Target, an inhibitor I9 domain-containing protein from unclassified Caldilineaceae: MSNEGHKKIPLALQRRIEGAPGETVYLLLHVSETGPAQIAAIERAGYVVRHETSIIPCYAVSGPARGLQALAEEAWLDRVEEDGTVQTMKQ

Starting binder, a nanobody (VHH): QVQLQESGGGLVQAGGSLRLSCVASGRSIESDLNVWFRQAPGKERKFVAAILARSLYYAESVKGRFTISRDNAKNTVHLQMNSLKPEDTAVYYCHSLNLWLDEEYWGKGTQVTVSS

Computed backbone of the complex, before any changes:
């Protein structure tokens, strides 16, 4: 993952990619563009799009931590956040 | 059941300020997409501002004048409105959307009237 890719991802998630790449994560992807191409890239990275909204340019997704390695290189991805609410419902 | 209640509206002179509050009950809205919309008489409801986690979004017409914030301890979203113009006159609605639960709720609205 490039230096520019690392800037988009919180350190805790970077450590999960390295240490537990198959672990399911629940993410908010803040993007500069939305559309079928973005969805396809997200799905190709191993994520399920759980929600999309026209209110703001953001995707709620779930899938393996390692998928961020590919997504972080996409020019339209601005920032990744982990959704703590979903983590408490994980079983 | 989640309920949203707006407050802080009223009549203000152009150039003045108001602070709107949206208090949620029933569950925490900390992880929700929290939005302010407004609707002038006879017009479509329009986006004003949103907060999701640490990200803030504003309509171009309010950038630099309005500030959205969230107080998680009080389960409340605020809209600080400065440099108000007559064109800001509308009913302001609070909206909360949990993207993971696919649950959304609307407040009943609070009237903001800006006189020239």
């Amino acid at each position: 993952m490039s230096n520019e890719g690392h800037k988009k991802i919180p350190l805790a998630l970077q450590r999960r990619i390295e240490g537990a790449p198959g672990e399911t994560v629940y993410l908010l992807l803040h993007v500069s563009e939305t559309g079928p191409a973005q969805i396809a890239a997200i799905e190709r990275a191993g994520y399920v799009v759980r929600h999309e909204t026209s209110i703001i340019p953001c995707y709620a997704v779930s899938g393996p931590a390692r998928g961020l390695q590919a997504l972080a290189e996409e020019a339209w991805l601005d920032r990744v956040e982990e959704d703590g609410t979903v983590q408490t419902m994980k079983q | 059941q989640v309920q949203l209640q707006e407050s802080g509206g009223g009549l203000v002179q152009a150039g003045g300020s108001l602070r709107l509050s949206c208090v949620a009950s029933g569950r925490s809205i900390e992880s929700d997409l929290n939005v302010w919309f407004r609707q002038a008489p006879g017009k479509e409801r329009k986006f004003v501002a949103a907060i999701l986690a640490r990200s803030l979004y504003y309509a171009e017409s309010v950038k630099g004048r309005f500030t959205i914030s969230r107080d998680n301890a009080k389960n409340t979203v605020h809209l600080q409105m400065n440099s108000l113009k007559p064109e800001d006159t509308a009913v302001y609605y609070c909206h909360s959307l949990n993207l993971w639960l696919d649950e959304e709720y609307w407040g009943k609205g609070t009237q903001v009237t800006v006189s020239s």

The site lay mainly on the target's strands and an adjoining loop. With both chains numbered sequentially, rather than by an antibody scheme, the target's loop residues Ile55 and Ile56 met the binder's CDR1, CDR2 and framework. Target His30, Arg79 and Glu81 formed a polar patch facing CDR2. From CDR3, binder Trp100 lay across target Tyr26, Leu28, Arg50, Ala60 and their neighbors, hydrogen-bonding to Asp83.

All structures and binding effects here were computed, not measured. A script chose the substitutions, always in the binder, and each trial was compared with the running best, initially the starting design.

Trial 1 made Tyr57→Trp in CDR2, where the tyrosine had hydrogen-bonded to target His30 and packed against target Ile56 and Pro57. The prediction was that binding stayed flat, and the substitution was dropped. Tryptophan rested against His30 and Ile56 without the hydrogen bond, which suggested that another aromatic ring could serve about equally well.

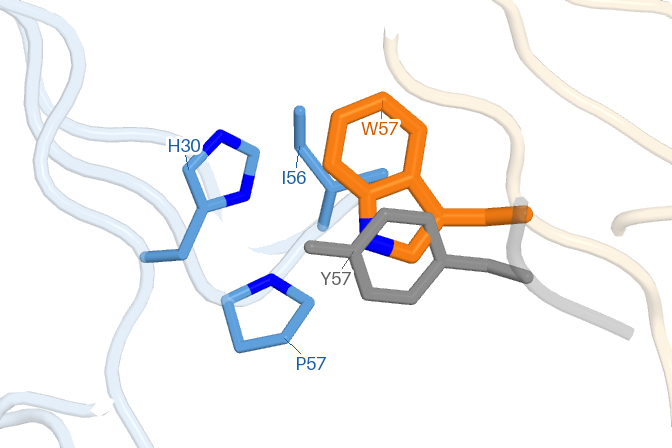
Binder Tyr57→Trp beside target His30, Ile56 and Pro57, with the old side chain gray, the new one orange and target residues blue. These views use one predicted model apiece and draw its polar contacts as dashes; the text goes by what most predictions agree on, which may be fewer bonds.

Trial 2 paired Leu52→Ser in CDR2 with Leu99→Ser in CDR3. Leu52 had packed against target Leu28, Ile56 and Cys58, and Leu99 against target His51 and Ala60. With both serines in place, predicted binding fell sharply, and the pair was discarded. The binder could no longer be placed reliably on the target. Lost hydrophobic packing was the likely cause, though this trial could not divide the blame.

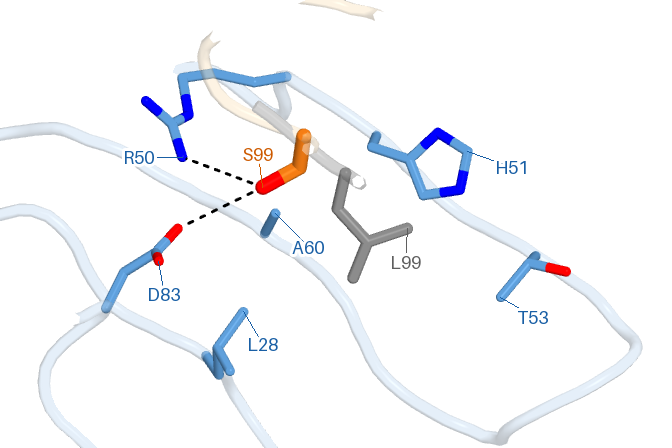
Binder Leu99→Ser near target Leu28, His51, Thr53 and Ala60.

Trial 3 combined Ser55→Asp and Tyr57→Pro in CDR2. The serine had hydrogen-bonded to target His30 and Arg79, while the tyrosine had touched target His30, Ile56 and Pro57. What the pair did to modelled binding was weaken it, so neither was kept. Asp55 formed a salt bridge with Arg79, but the new proline reached only Ile56, and binder Arg54 lost its backbone hydrogen bond to target Glu81. Proline restricts the backbone and may have distorted the loop, although it was not tested alone.

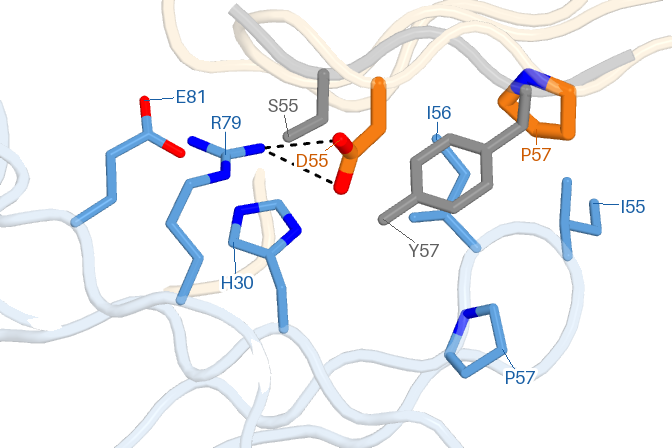
Binder Ser55→Asp and Tyr57→Pro near target His30, Ile56, Pro57 and Arg79.

Trial 4 made Leu99→Asn, replacing the CDR3 leucine that lay against target His51 and Ala60. The thing to know about this substitution was that it weakened the predicted interaction, and it was set aside. Asparagine only grazed those residues, and binder Ser31 lost its hydrogen bond to target Thr85. Since asparagine is close to leucine in size, its polarity was probably the trouble.

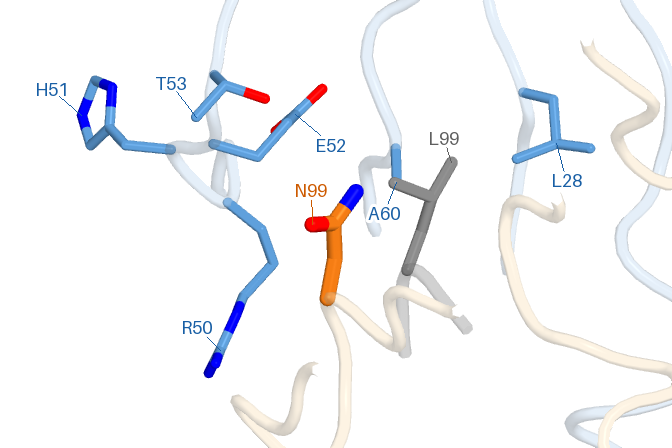
Binder Leu99→Asn near target Arg50, His51 and Ala60.

Trial 5 made Asp102→Ser in CDR3, where the aspartate had hydrogen-bonded to target His51. Binding was predicted to be about the same, and the running best stood. Serine made a hydrogen bond to the same histidine, so a negative charge seemed unnecessary there.

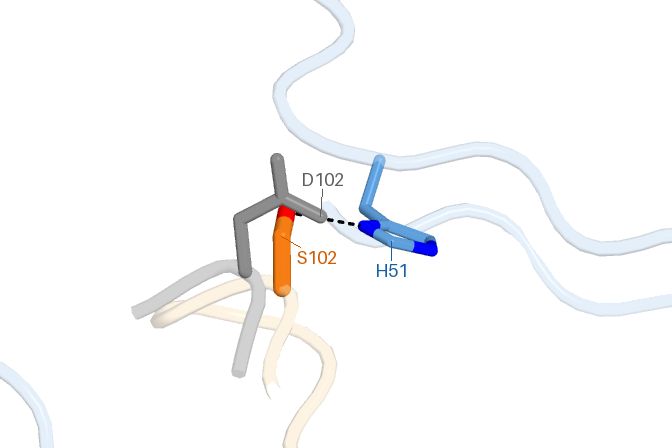
Binder Asp102→Ser beside target His51.

Trial 6 combined Leu33→Ile in CDR1 with Leu52→Ile in CDR2. Leu33 had packed against target Ile55 and Ile56, and Leu52 against target Leu28, Ile56 and Cys58. With the isoleucines in place, computed binding stayed level, and they were not retained. Both still touched Ile56, and Ile52 also reached Leu28, though their contacts with Ile55 and Cys58 disappeared. The patch apparently tolerated a change of shape when size and hydrophobicity were preserved.

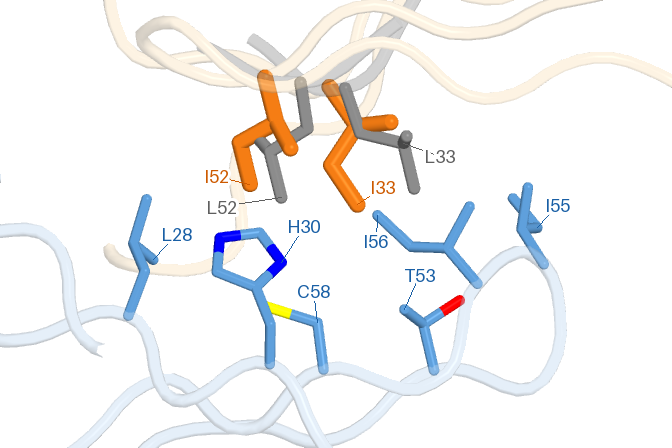
Binder Leu33→Ile and Leu52→Ile near target Leu28, Ile55, Ile56 and Cys58.

Trial 7 made Arg54→Gly in CDR2, where the arginine had hydrogen-bonded to target Glu81 through the backbone. The substitution left predicted binding as it was and was not adopted. Glycine only brushed Glu81, implying that neither the long side chain nor that bond contributed much.

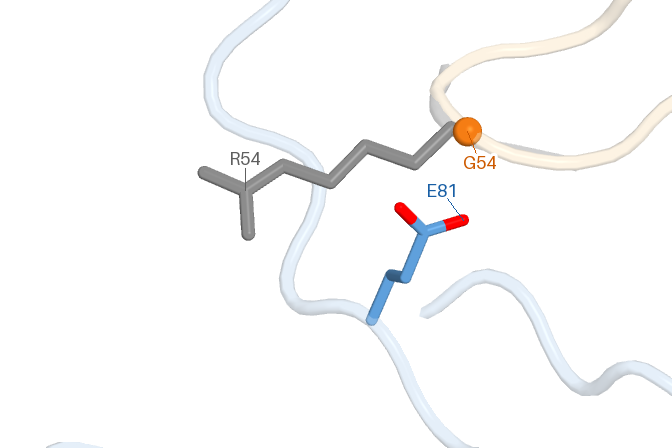
Binder Arg54→Gly beside target Glu81.

Trial 8 paired Ala53→Lys in CDR2 with Leu97→Glu in CDR3. The alanine had made only glancing contact with target Leu28 and Glu81, as had the leucine with target His51 and Thr53. Together they strengthened the modelled interaction, giving a new running best that carried both forward. Lys53 lay along target Glu81 and Asp83, forming a salt bridge with the latter, and Glu97 hydrogen-bonded to His51. Each gave an underused position a complementary polar partner, so either or both could have been responsible.

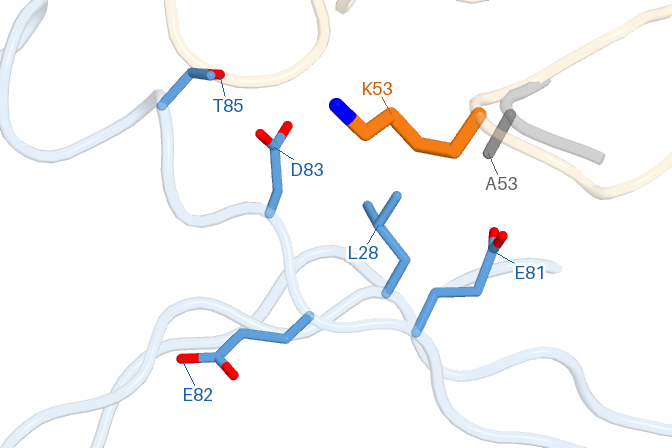
Binder Ala53→Lys near target Leu28, Glu81 and Asp83.

Trial 9 made Leu99→Val in CDR3, where the leucine now packed against target His51, Thr53 and Ala60. The computed call was that binding was flat, so leucine stayed. Valine gave up Thr53 but held His51 and Ala60. Set beside the asparagine result, this suggested that nonpolar character mattered more than length.

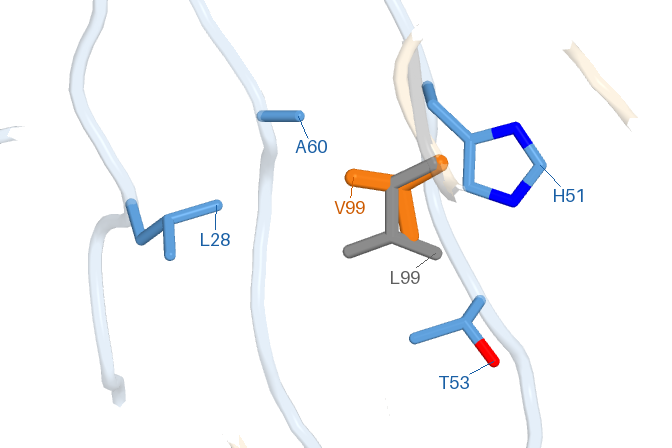
Binder Leu99→Val near target His51, Thr53 and Ala60.

Trial 10 made Ser55→Asp alone, replacing a CDR2 serine that by now hydrogen-bonded to target His30, Arg79 and Glu81. With aspartate in place, predicted binding rose, and this became the running best. A salt bridge with Arg79 apparently outweighed the lost hydrogen bonds and the nearby negative charge of Glu81. The result cast suspicion on the proline in trial 3, although the surrounding sequence had also changed since then.

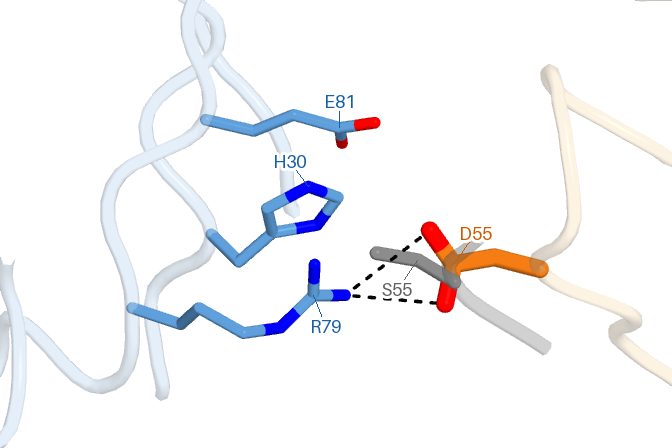
Binder Ser55→Asp near target His30, Arg79 and Glu81.

Trial 11 made Asp55→Tyr, replacing the aspartate that paired with target Arg79 and sat close to Glu81. The effect on modelled binding was to weaken it, and aspartate was retained. Tyrosine packed against target His30, Arg79 and Glu81 and hydrogen-bonded to Arg79, while binder Arg54 gained a salt bridge with Glu81. Even so, the broader contact seemed a poor exchange for a short acidic side chain paired with Arg79.

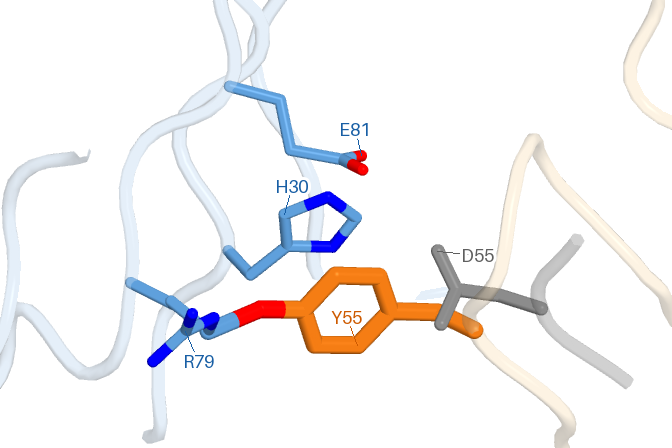
Binder Asp55→Tyr near target His30, Arg79 and Glu81.

Trial 12 made Glu30→His in CDR1, where the glutamate had no stable contact with the target. This left the predicted interaction essentially alone, and the running best was unchanged. The histidine just skimmed target Thr85, as might be expected at the rim of an interface.

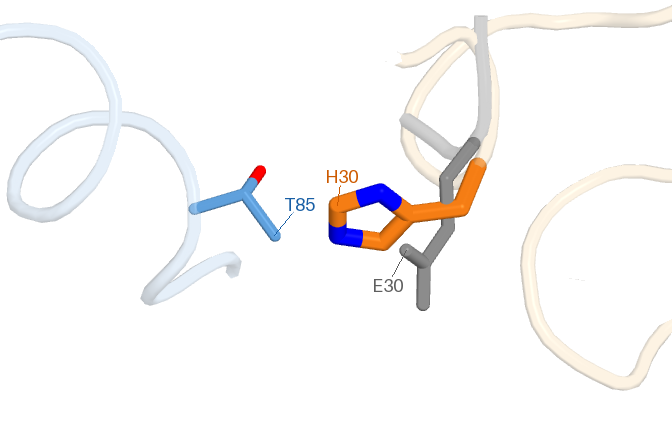
Binder Glu30→His beside target Thr85.

Trial 13 made Leu33→Asp in CDR1, where the leucine lay against target Ile55 and Ile56. Here the prediction was that binding went far down, and the substitution was rejected. No dependable bound arrangement emerged. A carboxylate pressed against isoleucines would shed water without gaining a partner, which could explain why aspartate fared so differently from the isoleucine in trial 6.

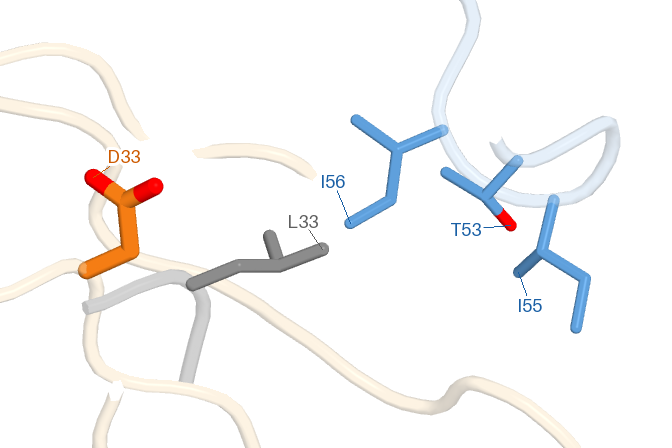
Binder Leu33→Asp near target Thr53, Ile55 and Ile56.

Trial 14 combined Glu30→His with Leu99→Val. The CDR1 glutamate had no lasting target contact, and the CDR3 leucine packed against target His51 and Ala60. With both in place, computed binding stayed level, and the pair was not kept. Valine preserved the leucine's contacts, the new histidine packed against target Thr85, and binder Glu97 gained hydrogen bonds to target Ser54, while binder Leu33 lost target Ile55. Additional contacts did not guarantee a better prediction.

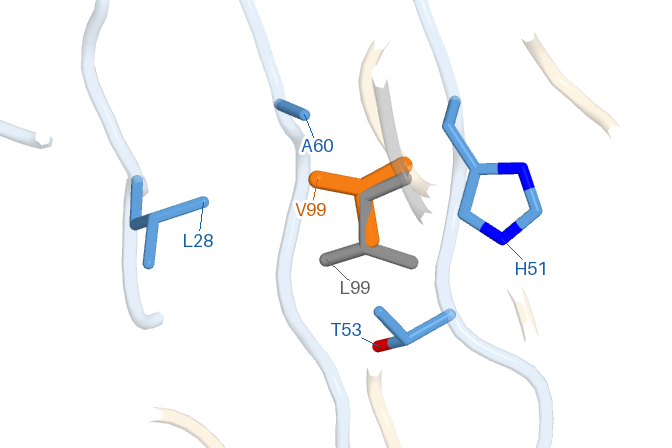
Binder Leu99→Val beside target Leu28, His51, Thr53 and Ala60.

Trial 15 made Val35→Gly in CDR1, where the valine packed against target Ile55. The substitution weakened predicted binding, so valine remained. Glycine made no consistent contact, and binder Leu99 lost touch with target Ala60. Removing the side chain probably left a gap beside Ile55 and may also have loosened the binder's strand.

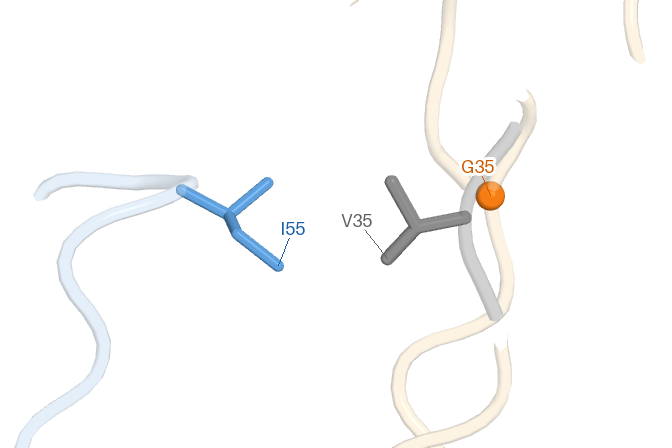
Binder Val35→Gly beside target Ile55.

Trial 16 paired Asn34→Leu in CDR1 with Leu99→Val in CDR3. The asparagine had no regular target contact, while Leu99 rested on target His51 and Ala60. The pair strengthened the modelled interaction, and both entered the running best. Leu34 also stayed clear of the target, and Val99 kept the same partners. Elsewhere, binder Ser31 gained a hydrogen bond to target Asp83, and binder Leu52 regained target Cys58. Valine had been neutral in earlier trials, which pointed to Leu34, perhaps through packing within the nanobody, but Leu34 was never tested alone.

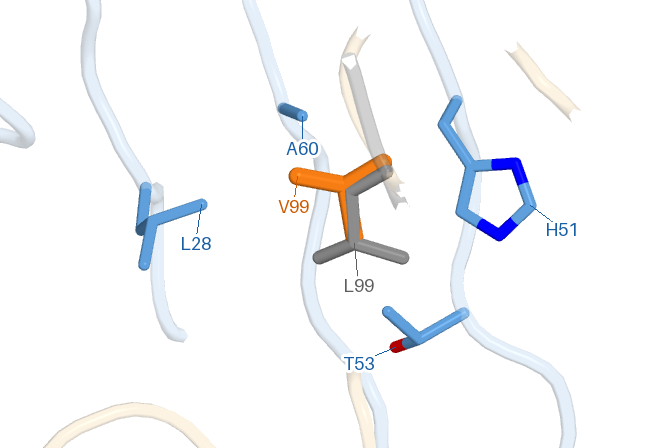
Binder Leu99→Val with target Leu28, His51, Thr53 and Ala60.

Trial 17 made Asp32→Ser in CDR1, where the aspartate made no persistent contact with the target. The computed call was that binding went up, and serine joined the running best. It made no steady contact either, and changes elsewhere were small, so the contacts did not explain the gain. Removing a negative charge may have eased the approach to target Glu81 and Asp83, but that was conjecture.

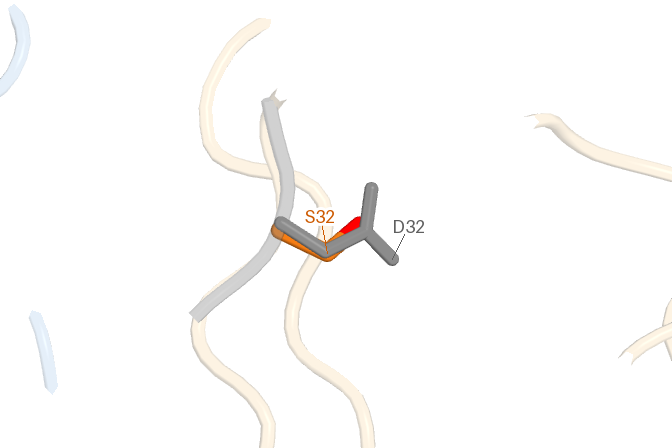
Binder Asp32→Ser, with no target residue close enough to be drawn.

Trial 18 made Leu52→Ser alone, replacing the CDR2 leucine that packed against target Leu28, Ile56 and Cys58. With serine in place, predicted binding fell sharply, and leucine was kept. As in trial 2, no convincing complex was obtained. This substitution was thus sufficient for a large loss, probably because serine was too small and polar to cover the hydrophobic patch.

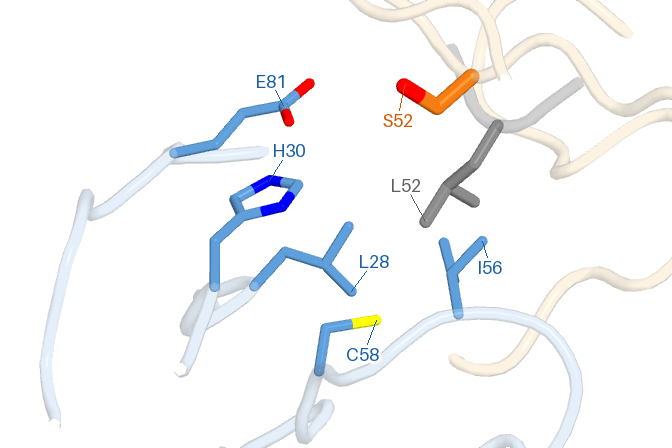
Binder Leu52→Ser near target Leu28, Ile56 and Cys58.

The overall best was the design from trial 17, carrying Asp32→Ser, Asn34→Leu, Ala53→Lys, Ser55→Asp, Leu97→Glu and Leu99→Val. It was predicted to bind far better than the starting nanobody, with a confidently modelled interface.

Final sequence: QVQLQESGGGLVQAGGSLRLSCVASGRSIESSLLVWFRQAPGKERKFVAAILKRDLYYAESVKGRFTISRDNAKNTVHLQMNSLKPEDTAVYYCHSENVWLDEEYWGKGTQVTVSS

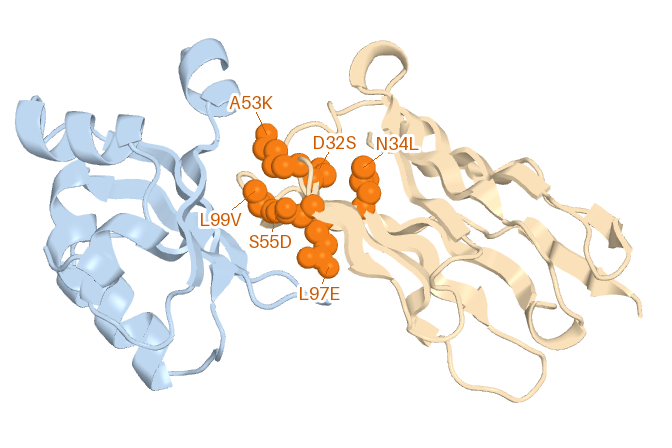
The whole final complex, with the target pale blue, the binder pale orange and the side chains that differ from the start as orange spheres.

For this target, the predictions favored a hydrophobic center. Binder positions 33 and 52 called for leucine or isoleucine against target Ile56 and its neighbors, position 35 for valine against target Ile55, and position 99 for leucine or valine against target His51 and Ala60. Binder Phe37 and Phe47 also covered Ile55, and binder Trp100 made broad contact across the strands, but these were never substituted, so their importance was inferred from structure alone.

Around that center, the predictions favored matched polar groups: aspartate at binder position 55 for target Arg79 and, as a pair, lysine at 53 for target Asp83 with glutamate at 97 for target His51 and Ser54. Binder Ser32 and, less certainly, Leu34 appeared to help without touching the target, while binder positions 30, 54, 57 and 102 each tolerated a replacement. The changes to avoid, by these predictions, were above all aspartate at 33 and serine at 52, followed by a polar side chain at 99, glycine at 35, tyrosine in place of Asp55 and probably proline at 57.